The binder covered a patch of strands and loops on a SUKH-3 domain containing protein from an unclassified Achromobacter. On this surface a cluster of histidines lay beside a methionine, a proline and a pair of tyrosines, with an aspartate and a lysine nearby.

Target sequence: MSGVPDSIVALLREAGWQAPPDDGARDPAGERLLASLAGLSLGKTGAGRETAASDVAFYERPCEPDEDESLEGLPWRGRTGPLRAVADAHHNHMIVLLDAAGAAYVYTVPDGKLYRLGASLGEALERLLLGIGYGPAIDEDD

Starting binder, a helical miniprotein of 63 residues: PRKVQEILADPKNAELFNSIVDIMAATGAGPESIRKLLKQIEGLSEEEIEALQKFVEEELKKR

Co-folded model of the target and the binder:
Amino acid sequence: MSGVPDSIVALLREAGWQAPPDDGARDPAGERLLASLAGLSLGKTGAGRETAASDVAFYERPCEPDEDESLEGLPWRGRTGPLRAVADAHHNHMIVLLDAAGAAYVYTVPDGKLYRLGASLGEALERLLLGIGYGPAIDEDD
Amino acid sequence: PRKVQEILADPKNAELFNSIVDIMAATGAGPESIRKLLKQIEGLSEEEIEALQKFVEEELKKR
């Protein structure tokens, strides 16, 4: 179980991705998948299925929770809990974020919006890399 | 009013413009979002904002 949809496996392998070993261990928050993506640059921008496809560039190491103080002050904390940044996307104009359960979000830096892309990083990567719509931006905390 | 090419000759303006086009293309956000973000560029007249907005919309057709 690679944790990614079949539709993007080729894109990941073109970037040098090696799927984590299938040893039967569960990966509920996607820690093994995230480690396997460290430092990889995936995809490229262009026409997508519904919207433009995005490139995704994973950081070399997992972000430490206190490393990006601007993310601690985001006005969605009550809805998502703490978020950690794991990658830049779309020419570094968007940030990919994970919550504690491994649900994945994208933050669009220029307009300050947050989108929930899926229950897992693999689902989010499919939307980003293939240009599948994100749905509505998440309502902010009151 | 300055022409679009003159406005975008400043690298800071070009960088912001490109970031607006990128996120509009990825998210599909509408023209009010474009205009709001273009107002972040300092010193633009209303005519210059209108010209830039049209240019953003043309760039989005290429994506």

The binder's second helix lay across the patch, with its third helix alongside. All structures and binding effects described here, however plausible, were computed and not measured. Each trial altered the best design so far, called the incumbent.

## Trial 1: Positions 27 and 40

The first trial put methionine in place of Thr27 and phenylalanine in place of Gln40. Thr27 had rested against target Tyr115 and Tyr134, while Gln40 only grazed target Pro110. Predicted affinity fell steeply, and the variant could not be placed reliably. Methionine may have been too long for the space beside the tyrosines, although phenylalanine could share the blame.

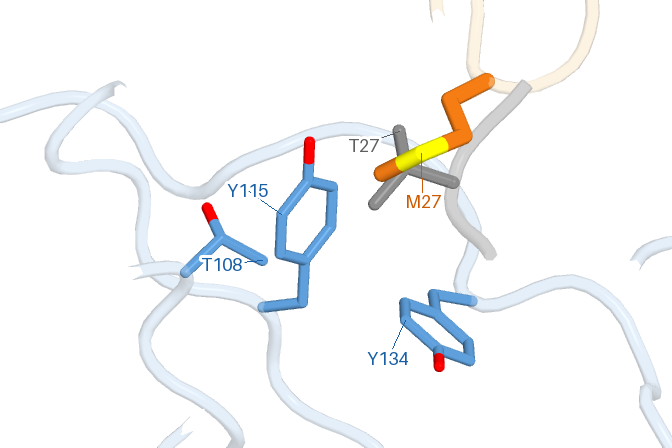
Methionine (orange) in place of Thr27 (gray), overlaid on the earlier pose, with target Thr108, Tyr115 and Tyr134 in blue. Throughout, dashed lines are the polar contacts of just the one model drawn; a bond that most other predictions lack is treated as absent in the text.

## Trial 2: Positions 36 and 37

The third helix received aspartate in place of Lys36, which had no lasting target contact, and glycine in place of Leu37, which lay against target Asp111. Predicted affinity rose, and both replacements were carried forward.

Asp36 formed a salt bridge with target Lys113, while Gly37 scarcely reached Asp111. Elsewhere, binder Asp22 gained hydrogen bonds to target His90, binder Ile23 met target His93, and binder Ala26 lost contact with target Met94. Reversing the charge near a lysine plausibly helped, but so might removing a greasy side chain from beside a carboxylate.

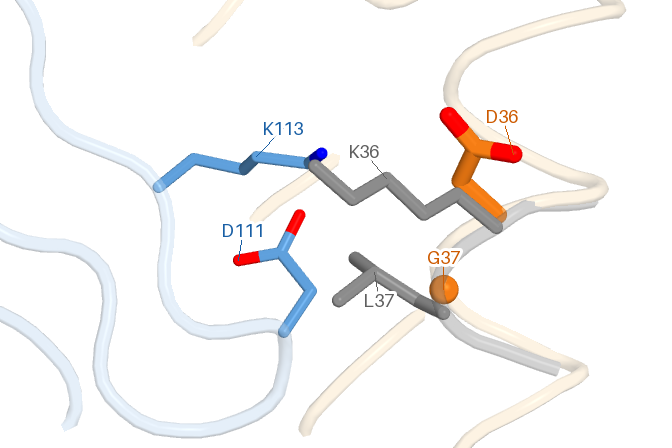
Aspartate in place of Lys36 and glycine in place of Leu37 near target Asp111 and Lys113, with the old binder overlaid on the new pose.

## Trial 3: Positions 19 and 25

Glycine went in place of Ser19, which touched target His93 and Pro110, and tyrosine in place of Ala25, whose backbone hydrogen-bonded to that of target Ala52. By the model, this variant was less likely to bind. Tyr25 kept the bond and leaned on Ala52, but Gly19 hardly met its neighbors, and binder Gln40 lost its contact with target Asp111. Glycine may also have loosened the helix.

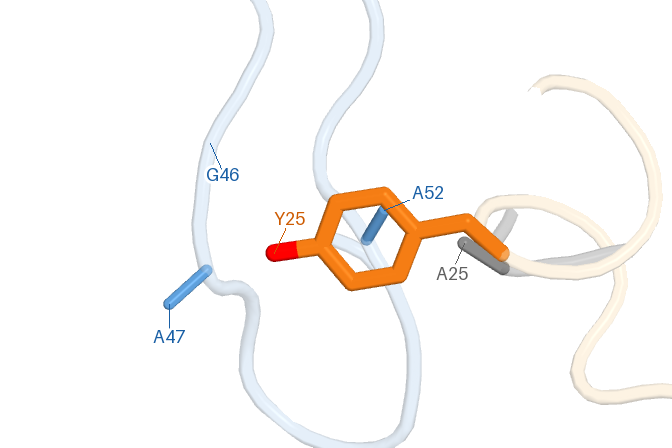
Tyrosine in place of Ala25, with target Gly46, Ala47 and Ala52.

## Trial 4: Positions 22, 25 and 36

This trial put glutamate in place of both Asp22 and Asp36, and leucine in place of Ala25. Asp22 had hydrogen-bonded to target His90, His91 and His93, Asp36 had paired with target Lys113, and Ala25 had bonded to target Ala52. Predicted affinity was much lower.

Leu25 preserved the backbone bond, but Glu22 hydrogen-bonded only to His90, and Glu36 lost the salt bridge. Since the charges were unchanged, the extra methylene groups probably carried the carboxylates out of position.

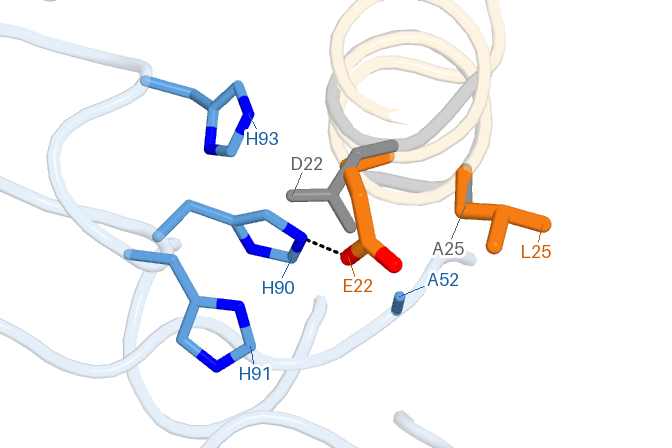
Glutamate in place of Asp22 and leucine in place of Ala25, with target Ala52, His90, His91 and His93.

## Trial 5: Positions 22, 23 and 24

Threonine was tried in place of Asp22, tyrosine in place of Ile23 and asparagine in place of Met24. Next to the histidine-bound Asp22, Ile23 had nestled among target His93, Met94, Thr108, Pro110 and Asp111, while Met24 just brushed Asp111. The design became far less likely to bind, by the model, and had no dependable pose. Lost hydrogen bonds and crowding by the tyrosine ring were both plausible causes.

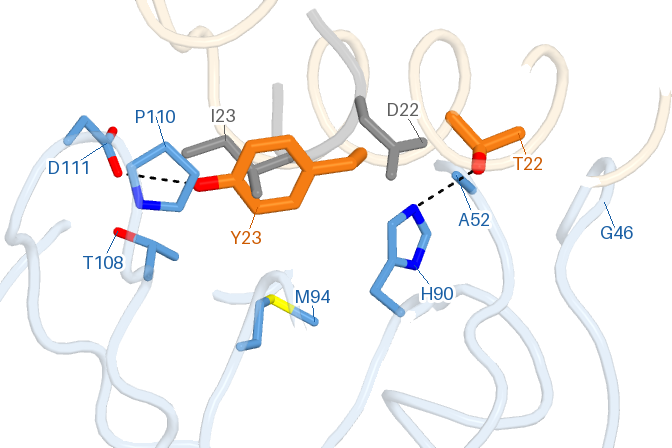
Threonine in place of Asp22 and tyrosine in place of Ile23, with target His90, Met94, Thr108, Pro110 and Asp111.

## Trial 6: Positions 22 and 25

Methionine stood in place of Asp22, the partner of the target histidines, and serine in place of Ala25, the partner of target Ala52. A large fall in predicted affinity followed. Both backbone bonds survived, and binder Ser19 gained a hydrogen bond to target His93. Met22 lay against His90 and His93, but nonpolar contact apparently could not substitute for the carboxylate's hydrogen bonds.

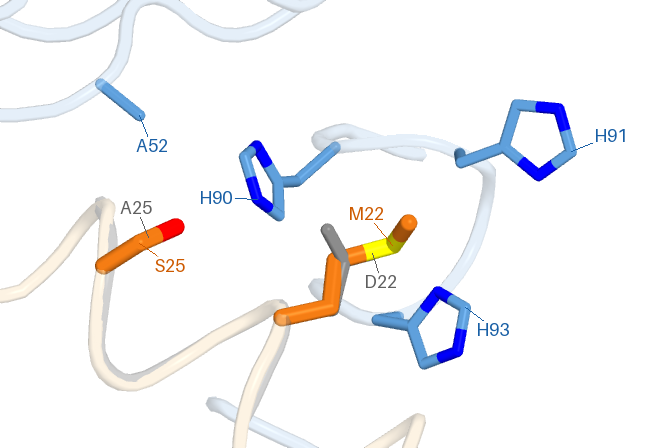
Methionine in place of Asp22 and serine in place of Ala25, with target Ala52, His90, His91 and His93.

## Trial 7: Positions 18 and 40

The replacements were lysine in place of Asn18, which had no stable target contact, and histidine in place of Gln40, which rested on target Asp111. Predicted affinity was lower. Lys18 likewise found no partner and His40 still met Asp111, so the contacts did not explain the loss.

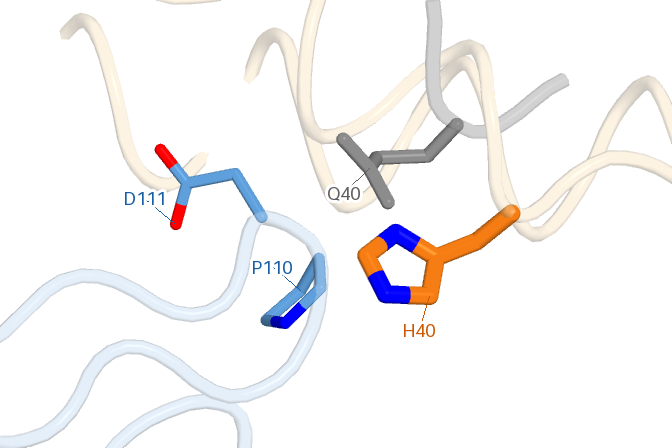
Histidine in place of Gln40, with target Pro110 and Asp111.

## Trial 8: Positions 16, 22 and 37

Glutamate went in place of Leu16, and valine in place of both Asp22 and Gly37. Leu16 had skimmed target Pro110 and Gly37 target Asp111, while Asp22 held the histidine cluster. Predicted affinity fell sharply, and no trustworthy arrangement emerged. Valine's side chain cannot hydrogen-bond and suits helices poorly, which may have mattered, though no replacement was tested alone.

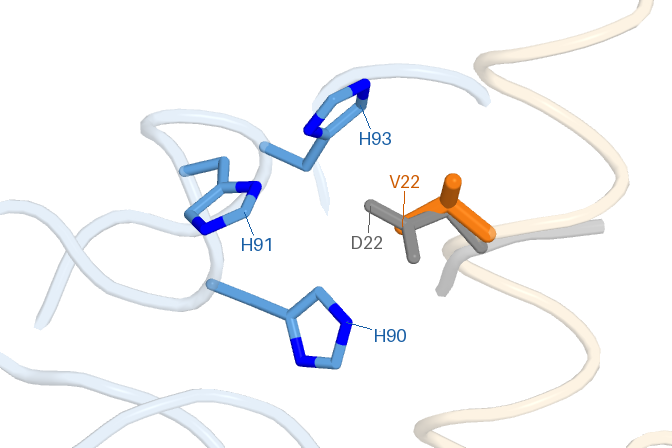
Valine in place of Asp22, with target His90, His91 and His93.

## Trial 9: Positions 26 and 37

This variant had glycine in place of Ala26 and isoleucine in place of Gly37. Ala26 had touched target His90 and bonded through its backbone to target Thr51; Gly37 had hardly reached target Asp111. By the model, binding was much less likely, and the pose was uncertain. Losing the alanine methyl may have cost both packing and helix stability, while isoleucine returned nonpolar bulk to the vicinity of Asp111.

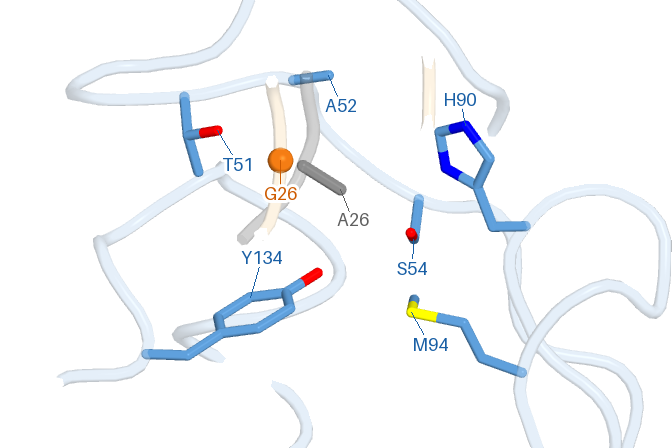
Glycine in place of Ala26, with target Thr51, Ala52, Ser54, His90, Met94 and Tyr134.

## Trial 10: Positions 19 and 26

Aspartate was put in place of Ser19, beside target His93 and Pro110, and isoleucine in place of Ala26, beside target Thr51 and His90. The variant had far lower predicted affinity and no convincing placement. Because the binder's backbone approached the target closely at position 26, a branched side chain may not have fitted, though the aspartate could also have contributed.

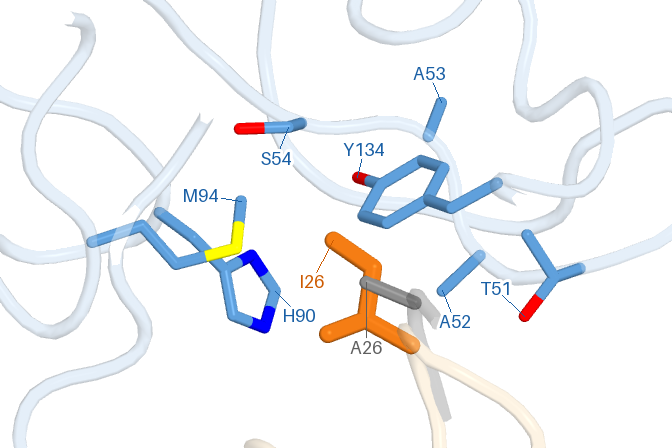
Isoleucine in place of Ala26, with target Thr51, Ser54, His90, Met94 and Tyr134.

## Trial 11: Positions 22 and 27

Isoleucine served in place of both Asp22, at the target histidines, and Thr27, against target Tyr115 and Tyr134. Predicted affinity fell a long way. Ile22 merely touched His93, and Ile27 kept Tyr134 but lost Tyr115, gaining a backbone bond to target Thr51. The bond to target Ala52 passed from binder Ala25 to Ala26, suggesting that the helix had shifted as its polar anchoring was lost.

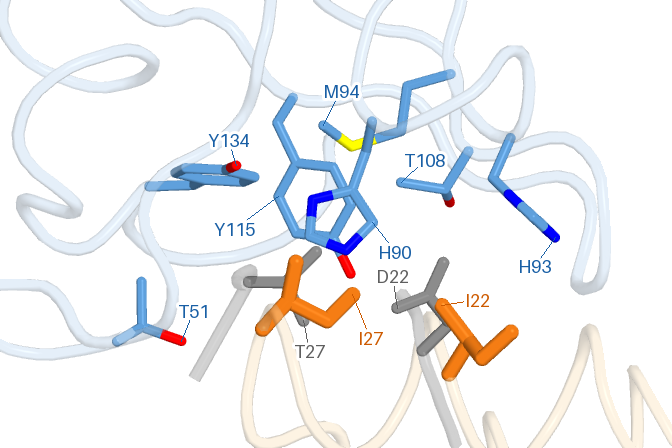
Isoleucine in place of Asp22 and Thr27, with target Thr51, His90, His93, Tyr115 and Tyr134.

## Trial 12: Positions 26 and 27

Valine in place of Ala26 was paired with lysine in place of Thr27. The alanine had contacted target Thr51 and His90, and the threonine the target tyrosines. The result was much less likely to bind, by the model. Its contacts could not be assigned with confidence, but both side chains had grown where room was probably scarce.

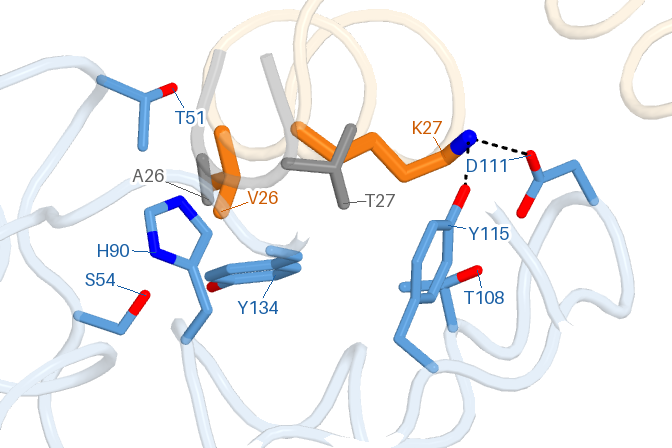
Valine in place of Ala26 and lysine in place of Thr27, with target Thr51, His90, Tyr115 and Tyr134.

## Trial 13: Positions 24 and 26

Tyrosine went in place of Met24, at the fringe of target Asp111, and glutamate in place of Ala26, against target Thr51 and His90. Predicted affinity was far lower, with no well-defined complex. Forcing a long, charged side chain into the alanine's close quarters seemed the likelier cause, although this trial did not separate the two.

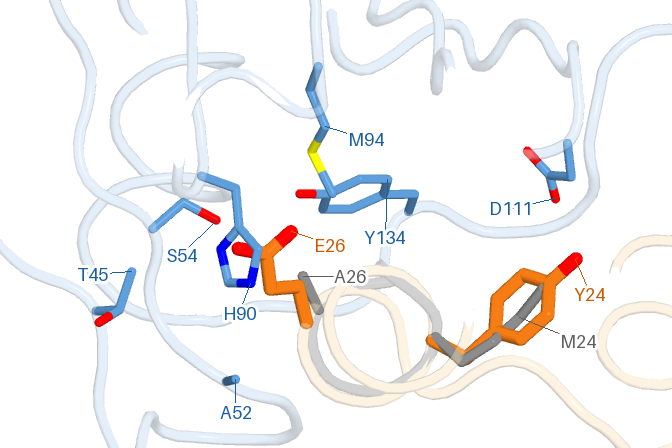
Tyrosine in place of Met24 and glutamate in place of Ala26, overlaid on the earlier pose, with target Ser54, His90, Met94 and Asp111.

## Trial 14: Positions 22 and 23

The binder received phenylalanine in place of Asp22, which bonded to the target histidines, and leucine in place of Ile23, seated among target Met94, Thr108, Pro110 and their neighbors. Predicted affinity fell heavily, and the binder's position was left in doubt. Phenylalanine could not have reproduced the aspartate's hydrogen bonds, so whether leucine alone was tolerable remained unknown.

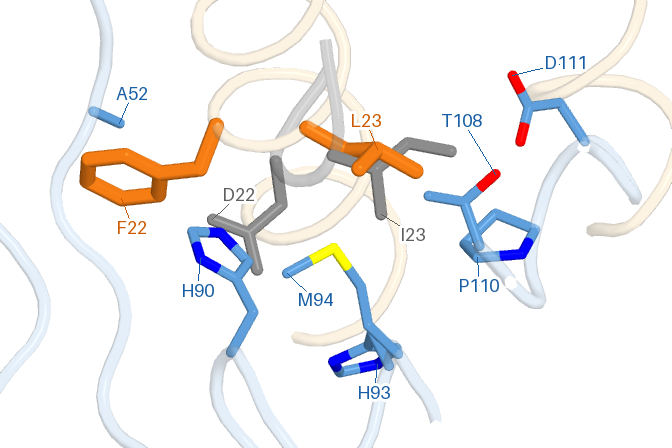
Phenylalanine in place of Asp22 and leucine in place of Ile23, with target His90, His93, Met94, Thr108 and Pro110.

## Trial 15: Positions 19, 40 and 55

This trial put glutamate in place of Ser19, lysine in place of Gln40 and leucine in place of the binder's Phe55. Ser19 had touched target His93 and Pro110, Gln40 had touched target Asp111, and Phe55 had no regular target partner. Predicted affinity was higher, and the variant became the incumbent.

Glu19 and Lys40 kept their predecessors' contacts, and Leu55 stayed out of the interface. Binder Leu16 and Ile20 now settled onto Pro110, with Ile20 also meeting Asp111, while Ile23 lost target Thr108. Closer packing around the proline may have helped, as may a positive charge near Asp111, although no salt bridge appeared there.

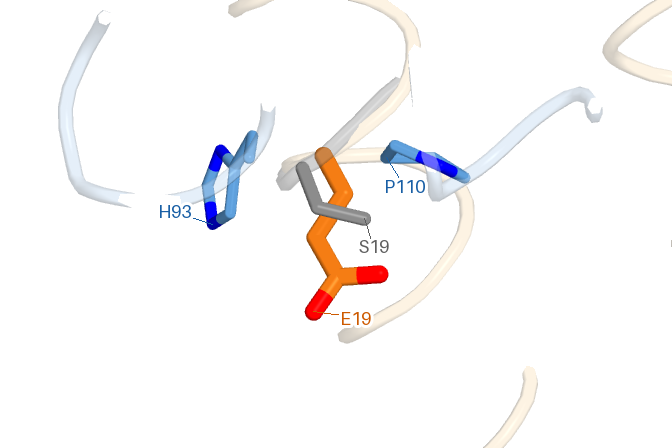
Glutamate in place of Ser19, with target His93 and Pro110.

## Trial 16: Positions 20 and 24

Leucine was tried in place of Ile20, which lay on target Pro110 and Asp111, and tyrosine in place of Met24, which only brushed Asp111. By the model, the design was more likely to bind, and both replacements were kept.

Leu20 retained the packing, Tyr24 hydrogen-bonded to Asp111, and binder Ile23 regained target Thr108. A tyrosine hydroxyl is a good donor to a carboxylate, and leucine favors helices, so either could have contributed. The result also pointed to Glu26 as the main difficulty in trial 13.

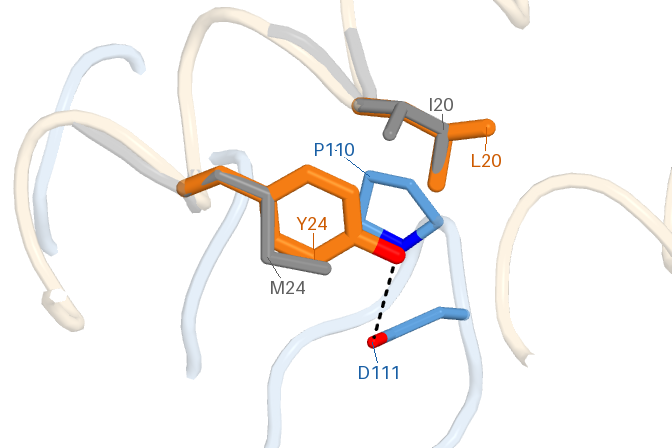
Leucine in place of Ile20 and tyrosine in place of Met24, with target Pro110 and Asp111.

## Trial 17: Positions 20 and 22

Lysine went in place of Leu20, on target Pro110 and Asp111, and glutamate in place of Asp22, at the histidine cluster. Predicted affinity fell greatly. Lys20 made a salt bridge with Asp111 and a hydrogen bond to the Pro110 backbone, but Glu22, though bonded to target His90 and His91, lost His93. The new polar contacts apparently did not repay the loss of aspartate's fit, leucine's packing, or both.

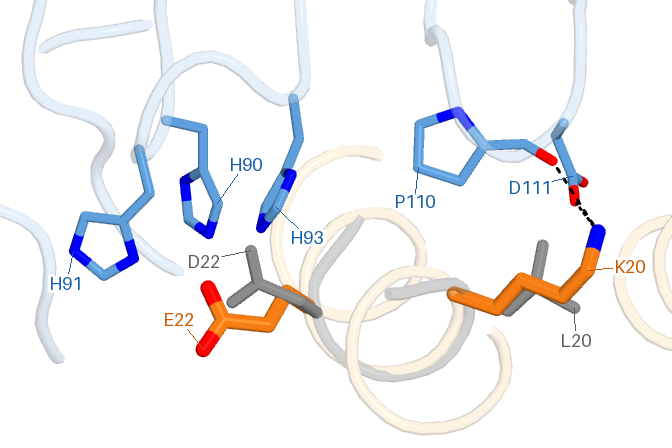
Lysine in place of Leu20 and glutamate in place of Asp22, with target His90, His91, His93, Pro110 and Asp111.

## Trial 18: Positions 19 and 22

Arginine stood in place of Glu19, which touched target His93 and Pro110, and asparagine in place of the histidine-bound Asp22. Lower predicted affinity resulted. Arg19 added a hydrogen bond to His93, but Asn22 hydrogen-bonded only through its backbone, to target His90, and binder Tyr24 lost its bond to target Asp111. As asparagine is close to aspartate in shape, the negative charge probably mattered too, although arginine's effect was not separated.

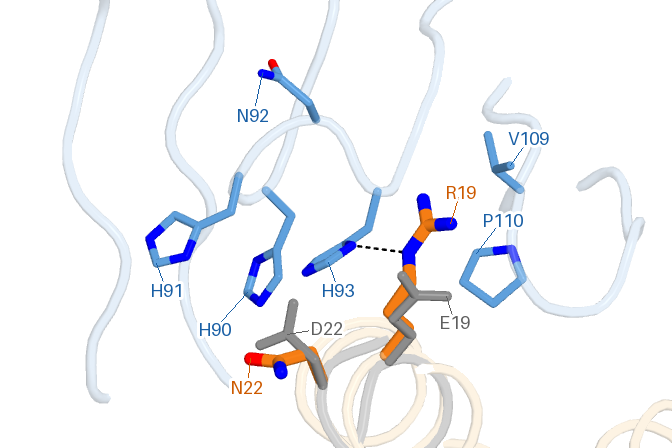
Arginine in place of Glu19 and asparagine in place of Asp22, with target His90, His91, His93 and Pro110.

## Trial 19: Positions 19 and 20

The replacements were glutamine in place of Glu19, against target His93 and Pro110, and arginine in place of Leu20, against target Pro110 and Asp111. This design was far less likely to bind, by the model.

Both new residues kept those contacts, and Arg20 bonded to the Pro110 backbone. However, binder Leu16 left Pro110, Tyr24 lost its bond to Asp111, and binder Lys40, now bonded to the Asp111 backbone, came near the like-charged target Lys113. The bulky arginine may have disturbed its neighbors around this loop.

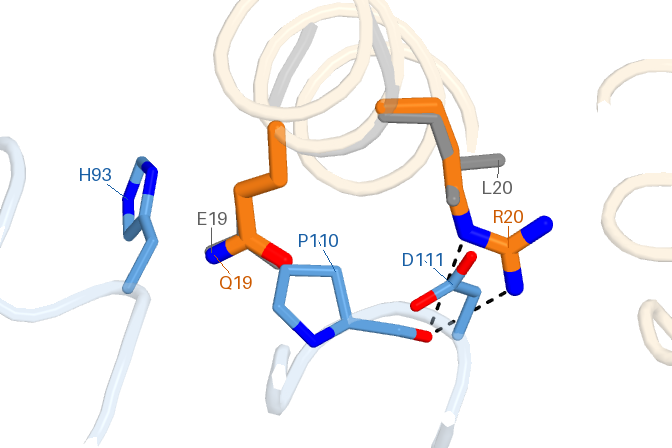
Glutamine in place of Glu19 and arginine in place of Leu20, with target His93, Pro110 and Asp111.

## The resulting design

The best design was the incumbent from trial 16, with far higher predicted affinity than the start. It carried Asp36 and Gly37 from trial 2, Glu19, Lys40 and Leu55 from trial 15, and Leu20 and Tyr24 from trial 16.

Final sequence: PRKVQEILADPKNAELFNELVDIYAATGAGPESIRDGLKKIEGLSEEEIEALQKLVEEELKKR

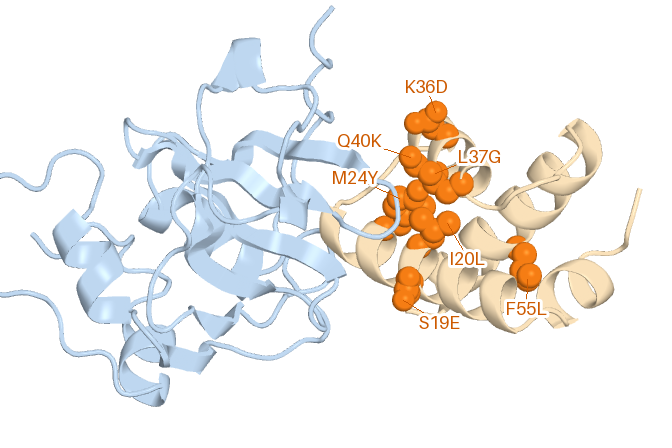
The whole final complex, with the target pale blue, the binder pale orange and the side chains changed from the start as orange spheres.

## What the predictions favored

The predictions favored a helix presenting aspartate at position 22 to target His90, His91 and His93, and isoleucine at 23 to the surface around target Met94, Thr108 and Pro110. Small residues followed: Ala25 and Ala26 offered backbone hydrogen bonds to target Ala52 and Thr51, and Thr27 lay against target Tyr115 and Tyr134, also bonding to the latter's backbone.

Around the target's Pro110 and Asp111 loop, the preferred design had nonpolar leucines at 16 and 20, glutamate at 19, a hydrogen-bonding tyrosine at 24, glycine at 37 and lysine at 40. A short acidic side chain at 36 paired with target Lys113.

Because replacements always came in groups, the firmest warnings were the repeated ones. The predictions argued against every replacement tried for Asp22, even glutamate or asparagine, against shrinking or enlarging Ala26, against larger side chains at 27, and against long, positively charged ones at 20.